Reviewing a minibinder against an Enterobacterales nucleotide-binding protein

Target sequence: MPSFDIVSEVDLQEARNAVDNASREVESRFDFRNVEASFELNDASKTIKVLSESDFQVNQLLDILRAKLLKRGIEGSSLDVPENIVHSGKTWFVEAKTETGH

Starting binder, 79 residues: GPEEAMRRHAPRGLRIEEAERVFRRKARRLGRAGIIYVRAVSDDPARTLRILRRWVRESRLRIVELEQVGHTIYLELRR

The predicted pose of the binder on its target:
Amino acid sequence: MPSFDIVSEVDLQEARNAVDNASREVESRFDFRNVEASFELNDASKTIKVLSESDFQVNQLLDILRAKLLKRGIEGSSLDVPENIVHSGKTWFVEAKTETGH
Amino acid sequence: GPEEAMRRHAPRGLRIEEAERVFRRKARRLGRAGIIYVRAVSDDPARTLRILRRWVRESRLRIVELEQVGHTIYLELRR
Repeated sequence: MPSFDIVSEVDLQEARNAVDNASREVESRFDFRNVEASFELNDASKTIKVLSESDFQVNQLLDILRAKLLKRGIEGSSLDVPENIVHSGKTWFVEAKTETGH
Repeated sequence: GPEEAMRRHAPRGLRIEEAERVFRRKARRLGRAGIIYVRAVSDDPARTLRILRRWVRESRLRIVELEQVGHTIYLELRR
């Protein structure tokens, strides 16, 4: 009897391009002036760290990121975003996974 | 290649009925920058590959790479 494993991943080069575009947009937005806001793609863990100074701002960054991913042909459902945003000192962040199993 | 890619994922070992459902769901959600990897272990790899080729064809995907290691078939698929 056959046994199967099926996983989906994103093209990391396209994900990096989307992250770069999202970073550029945040750098140009007035509502993020003098606000720590960043995206970091980790190639080894296949995650995108999204960090800012509040949970509200982290959610704004996630919206920007999803729009840029979509322009690169990466569906929003390709990200596994933890429900809980981590609060550490003055910053808030999540680490979204870019690969999903079954 | 797809063998190496699948090493990052612990085997779950789906039976064919659930595997088909999962495959078709992931194929429907696959954007142009998405990738699907398949690992299939069977006593009859030739028959299993025919099943997989049907799923790929019906989902309008492309086989970018195919590797067979013993009784295991690995696929890398894109739209």

The site on this nucleotide-binding protein centers on the strand from S3 to V10, with additional contacts around D11, E14, K71 to I74 and the C-terminal tail. The binder's first strand pairs with that target strand through backbone hydrogen bonds, while its helices cover target F4, I6 and V7. Every structure and outcome here is computed, and nothing has been measured.

The first mutant is G31N+R32T, in a binder loop. G31 only grazes the target, while R32 hydrogen-bonds to the backbone of target K71 and G73. Computed binding goes down. N31 remains peripheral and T32 keeps neither bond, so the shorter side chain probably anchors the loop less well.

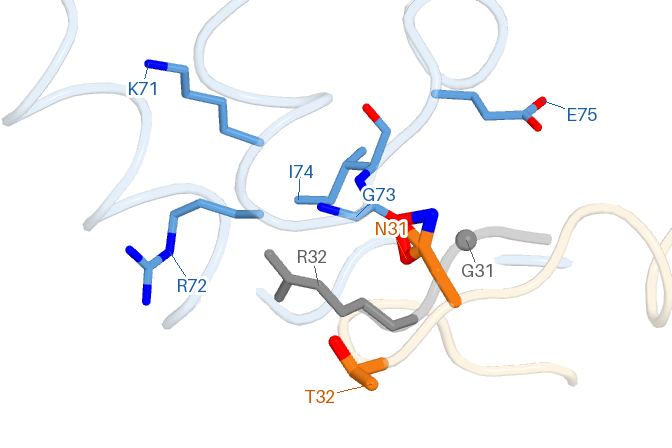
G31N+R32T beside target K71 to E75, with old side chains gray, new ones orange and target residues blue. Dashes in these pictures mark polar contacts in a single prediction; the discussion ignores those that don't recur across predictions.

Next comes L14F+G34S+V38K+R78N. Loop residue L14 bonds to the target F4 backbone and touches H102. On the binder's strands, G34 skims target E9 and G73, V38 rests on I6, and R78 forms a salt bridge with D11. Computed binding falls sharply, and no reliable complex emerges. A lysine facing hydrophobic I6 is one plausible cause among several.

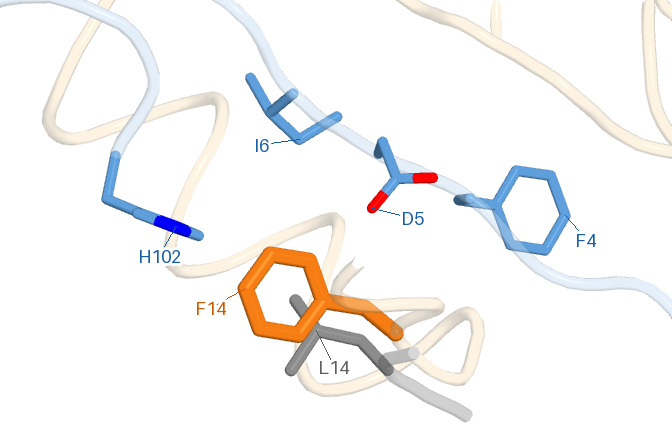
L14F with target F4, D5, I6 and H102.

A33I+R78Y replaces that same arginine and a loop alanine, which bonds through its backbone to target D11 and G73 and nestles against E14 and I74. Computed binding drops. I33 touches the target without those backbone bonds, and Y78 hardly reaches D11. Extra bulk may push the loop away, while tyrosine cannot supply the charge.

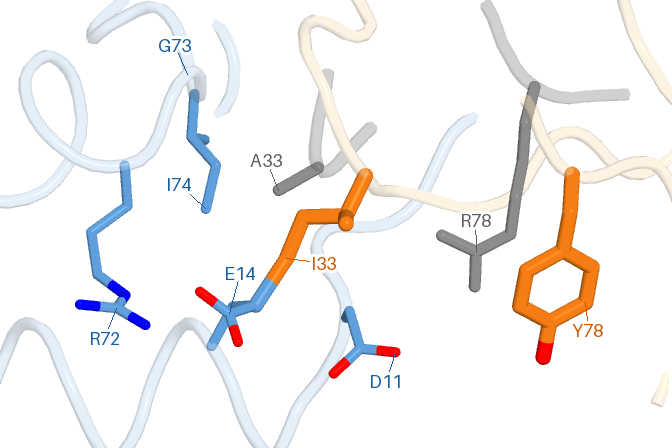
A33I+R78Y near target D11, E14, G73 and I74.

In M6F+E67R, the first-helix methionine lies on target D5 and V7, and strand residue E67 has no lasting contact. Computed binding is about unchanged, and neither change is kept. F6 covers the same residues and R67 stays off the interface, suggesting that either hydrophobic side chain serves at position 6.

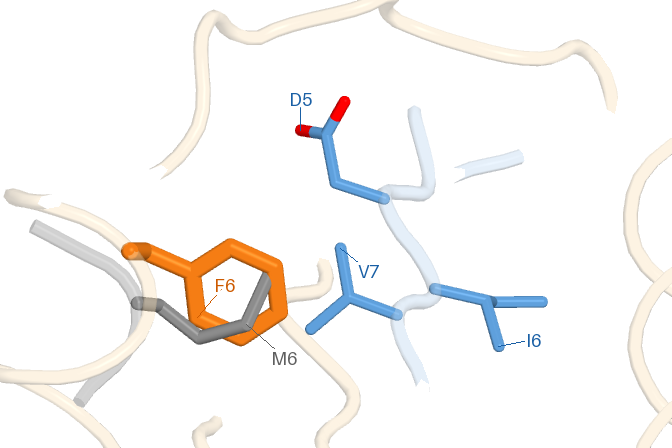
M6F against target D5, I6 and V7.

P11Y+I16V+A19L+A33Y alters a loop proline that brushes target D5, two second-helix residues touching target F4, and the alanine by G73. Computed binding goes down steeply. Y11 gains a backbone bond to target I6 and L19 reaches both F4 and I6, but Y33 loses the G73 bond and binder H9 leaves V7 and E9. Several larger side chains may together shift the fit.

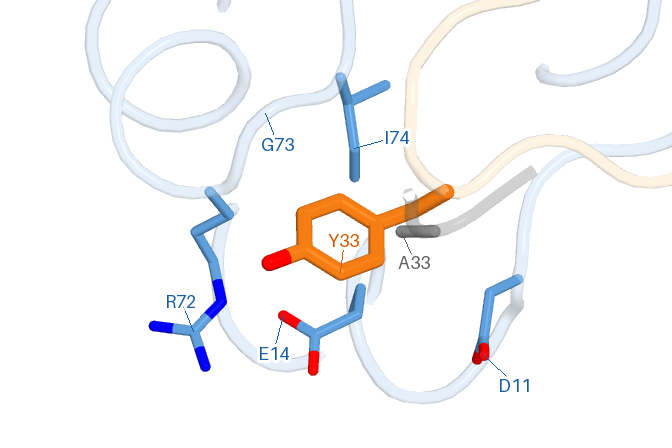
A33Y beside target D11, E14, R72 and G73.

The mutant L14D+I35S+R39L+R78Q changes the leucine at target F4, strand residues paired with target E9 and D5, and the arginine at D11. R39 also forms a salt bridge with D5. Computed binding declines. Positions 35 and 39 keep their backbone pairing, but both salt bridges vanish and D14 loses the F4 bond. Strand pairing alone appears insufficient on this acidic surface.

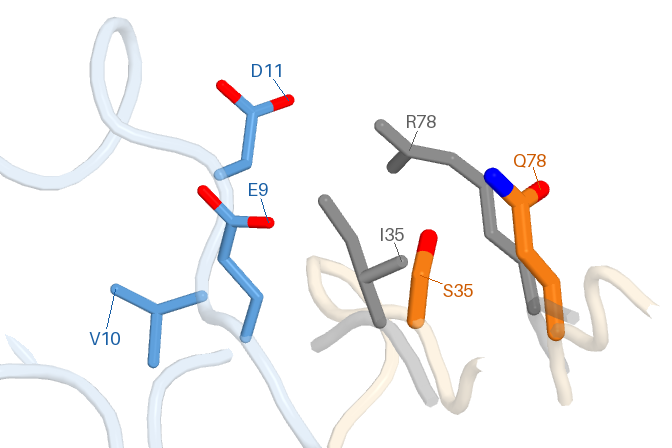
I35S+R78Q along target E9, V10 and D11.

L14S+R29L pairs another replacement of that leucine with a change to a helix arginine that skims the target near E75. Computed binding holds roughly level, so the starting binder remains the best design so far. S14 keeps the backbone bond to target F4 and adds one from its hydroxyl, while L29 has no stable contact. A small polar residue seems tolerable at 14.

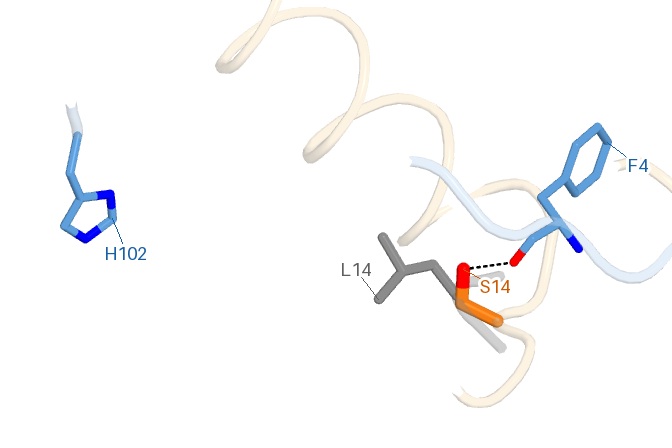
L14S with target F4 and H102.

M6F+G13N+K26R+V41T revisits the methionine over target V7. Loop residue G13 bonds to target D5, and strand residue V41 pairs with S3. K26, in the second helix, lies across target I6 and V7 and bonds to S8, T100 and G101. Computed binding goes up, and all four changes carry forward. N13 now bonds to target S3, R26 holds S8 and G101 and touches H102, and T41 keeps the pairing. Since M6F was neutral alongside E67R, the new polar contacts are likelier contributors, though none is isolated.

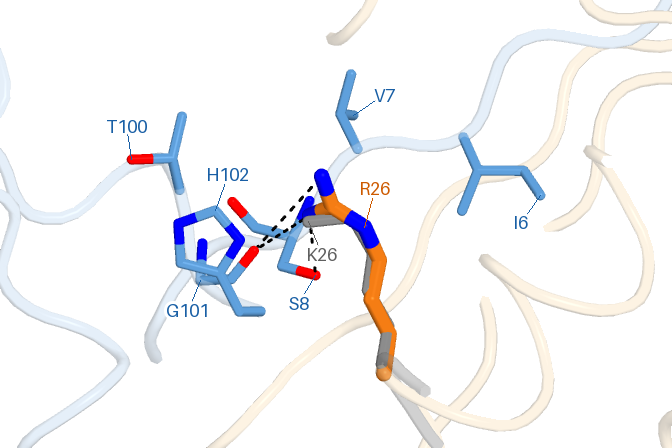
K26R among target I6, V7, S8 and T100 to H102.

R39K+A40W alters adjacent strand residues, the arginine bridging to target D5 and the alanine touching F4. Against the new best design so far, computed binding goes down. K39 retains only its backbone bond, and W40 still meets F4, but binder N13 loses target S3 and V22 loses I6. Lysine may reach D5 less well, and tryptophan may crowd its neighbors.

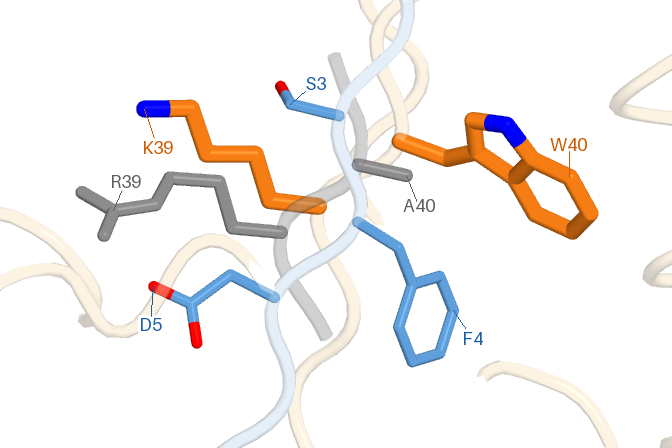
R39K+A40W along target S3, F4 and D5.

N13D+L52W changes the asparagine bonded to target S3 and a third-helix leucine against target F4. Computed binding rises, making this the best design so far. D13 keeps the S3 bond, and W52 spans both F4 and I6. Binder R12 gains a salt bridge to target D5, and R29 one to E99. Fuller hydrophobic cover and better charge pairing could both contribute.

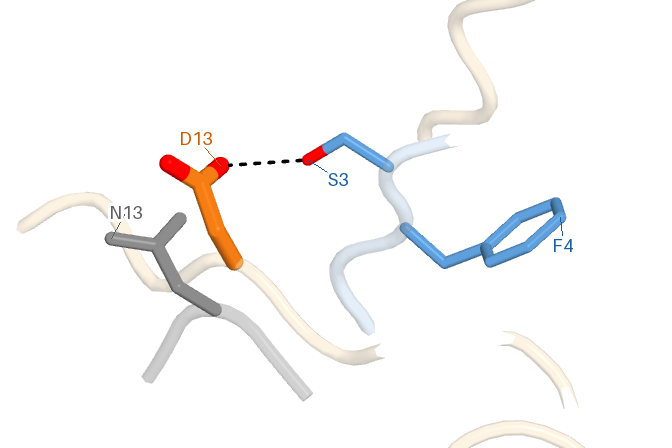
N13D beside target S3 and F4.

In L14I+F23Y+R32Q+A40L, the old residues at 14 and 40 touch target F4, helix residue F23 grazes I6, and R32 holds the K71 and G73 backbone. There is a large fall in computed binding. Q32 keeps only the G73 bond and binder R12 loses its D5 salt bridge, while the other changed positions keep their contacts. These losses do not clearly explain so large a drop.

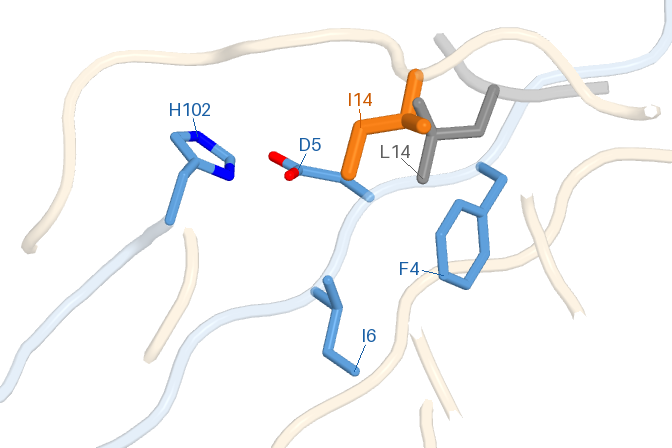
L14I with target F4, D5, I6 and H102.

H9E+T41I replaces a loop histidine that bonds to target E9 and touches V7, T100 and G101, plus the threonine paired with S3. Computed binding moves down. I41 preserves the pairing, but the new glutamate makes no lasting contact, and binder R12 and R29 lose their salt bridges. Repulsion from target E9 and E99 is a reasonable inference.

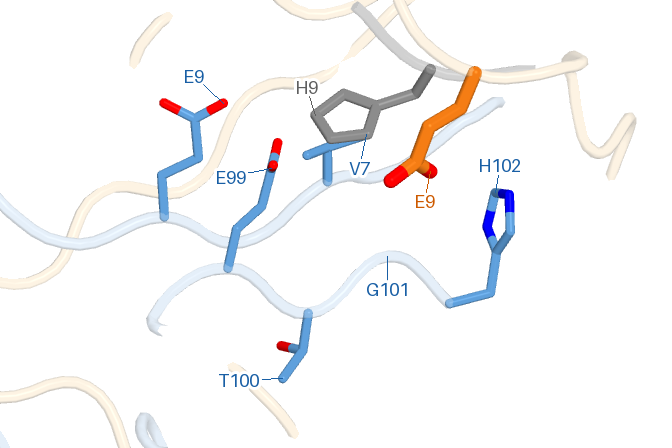
H9E near target V7, E9 and E99 to H102.

A19D+I35T changes the helix alanine against target F4 and the strand isoleucine, which pairs with target E9 and now leans on D11. Computed binding plunges, leaving no dependable bound structure. Burying a charge beside F4 would be costly, although the threonine may share responsibility.

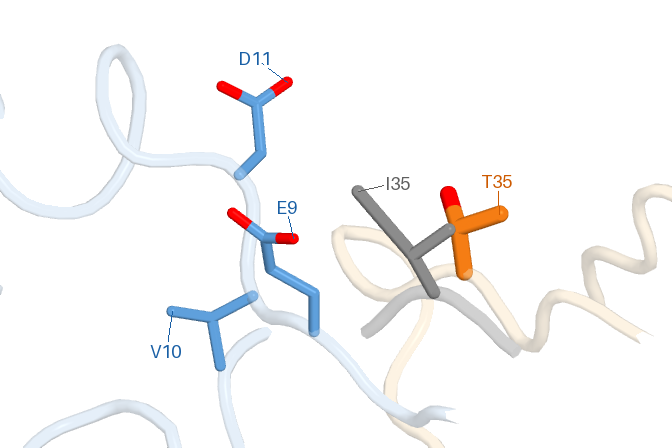
I35T along target E9, V10 and D11.

With F6K+I16F, the residues replaced are the phenylalanine over target D5 and V7 and the isoleucine on F4. Computed binding is much lower. F16 touches target P2 and F4, but K6 has no stable contact, and binder H9 lets go of V7, E9 and T100. Losing hydrophobic cover over V7 may loosen this part of the binder.

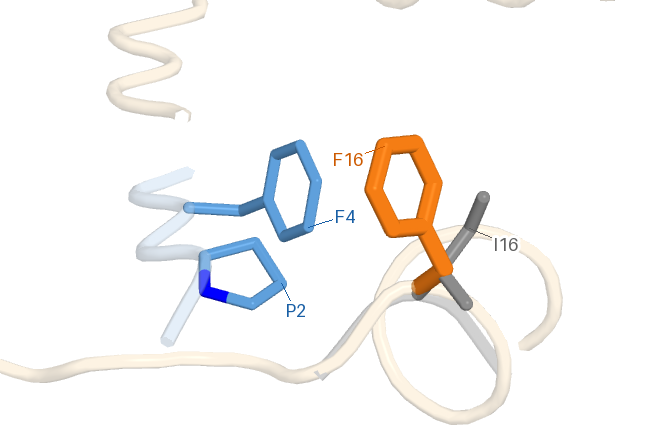
I16F against target P2 and F4.

The next mutant is R8I+L14T+R26D+V38S. First-helix R8 forms a salt bridge with target E9, L14 holds F4, R26 bonds to S8, G101 and H102, and V38 lightly touches D5 and I6. Computed binding drops heavily, and the binder cannot be placed reliably. Removing two arginines and adding an aspartate probably suits the acidic site poorly.

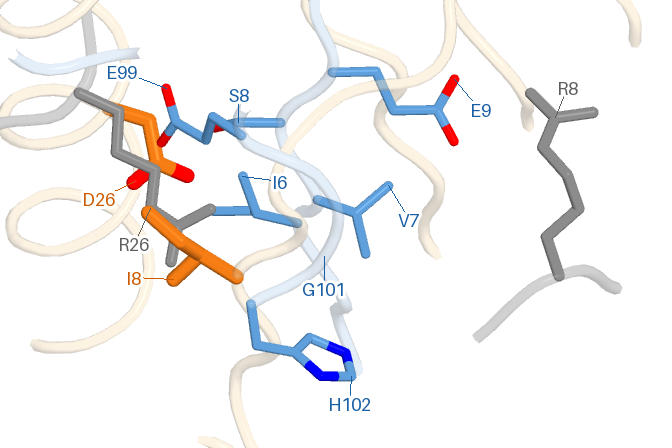
R8I+R26D, overlaid on the earlier design's pose, near target S8, E9, E99, G101 and H102.

R12N+R26N+A33D+D43N changes the loop arginine holding target D5 and I6, the arginine at S8 and the tail, the alanine by D11, and a loop aspartate without lasting contacts. Computed binding goes down. N12 loses the salt bridge, N26 holds only target H102, and N43 stays clear. D33 loses its backbone bonds and sits near target D11 and E14, where like charges probably repel.

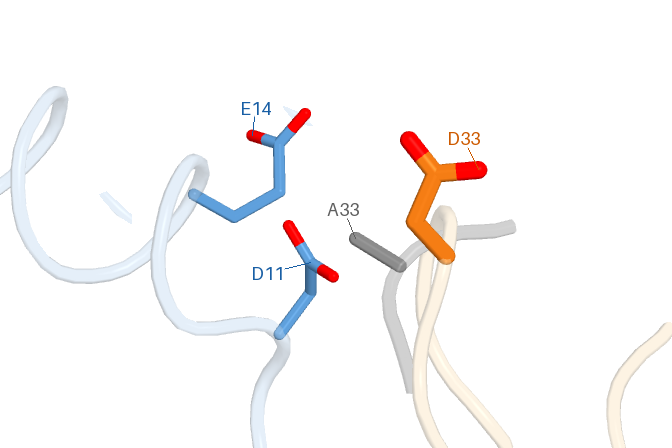
A33D beside target D11 and E14, with the old binder overlaid on the new pose.

F6M+R12Q+I16L+R26K restores two starting residues where F6 covers target V7 and R26 holds S8 and the tail. It also replaces R12 at target D5 and I16 at F4. Computed binding decreases. M6 and L16 keep their contacts, but Q12 lacks the salt bridge, and K26 trades the tail for target I6 and V7. Losing the arginines' charge pairing and hydrogen bonds is a likely cause.

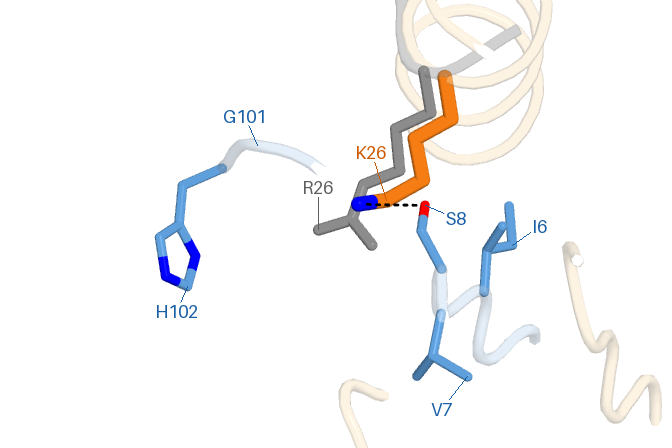
R26K among target I6, V7, S8, G101 and H102.

The best design overall carries M6F+G13D+K26R+V41T+L52W, with higher computed binding than the start and a confidently modelled interface.

Final sequence: GPEEAFRRHAPRDLRIEEAERVFRRRARRLGRAGIIYVRATSDDPARTLRIWRRWVRESRLRIVELEQVGHTIYLELRR

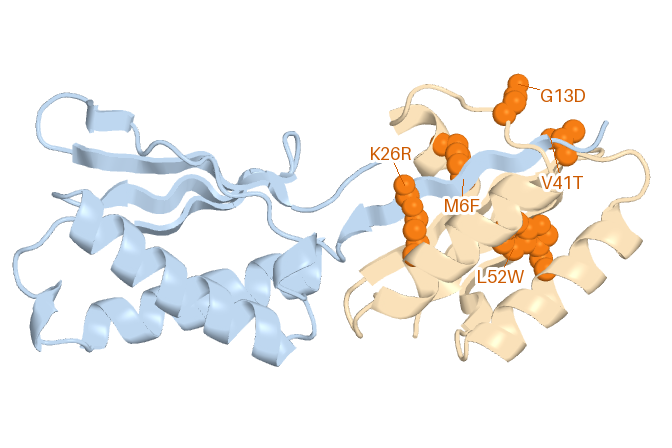
The whole final complex, with the target pale blue, the binder pale orange and side chains that differ from the start as orange spheres.

The predictions favor a binder that pairs its backbone with target S3, D5, V7 and E9 through positions 41, 39, 37 and 35, then covers the hydrophobic side chains of that strand. Around target F4 and I6, they favor I16, V22, V38 and W52, with small alanines at 19 and 40. Over V7, they favor phenylalanine or methionine at 6, with H9 alongside. Position 13 suits a short hydrogen-bonding side chain for target S3, and 14 accepts leucine or serine.

The favored polar contacts come largely from arginines: binder R12 and R39 for target D5, R8 for E9, R78 for D11, R26 for S8 and the tail, and R32 for the K71 backbone. Because every mutant combines changes, these preferences remain inferences. The predictions argue against enlarging A33, placing acidic residues at 9, 26 or 33, and putting charge against target F4 or I6.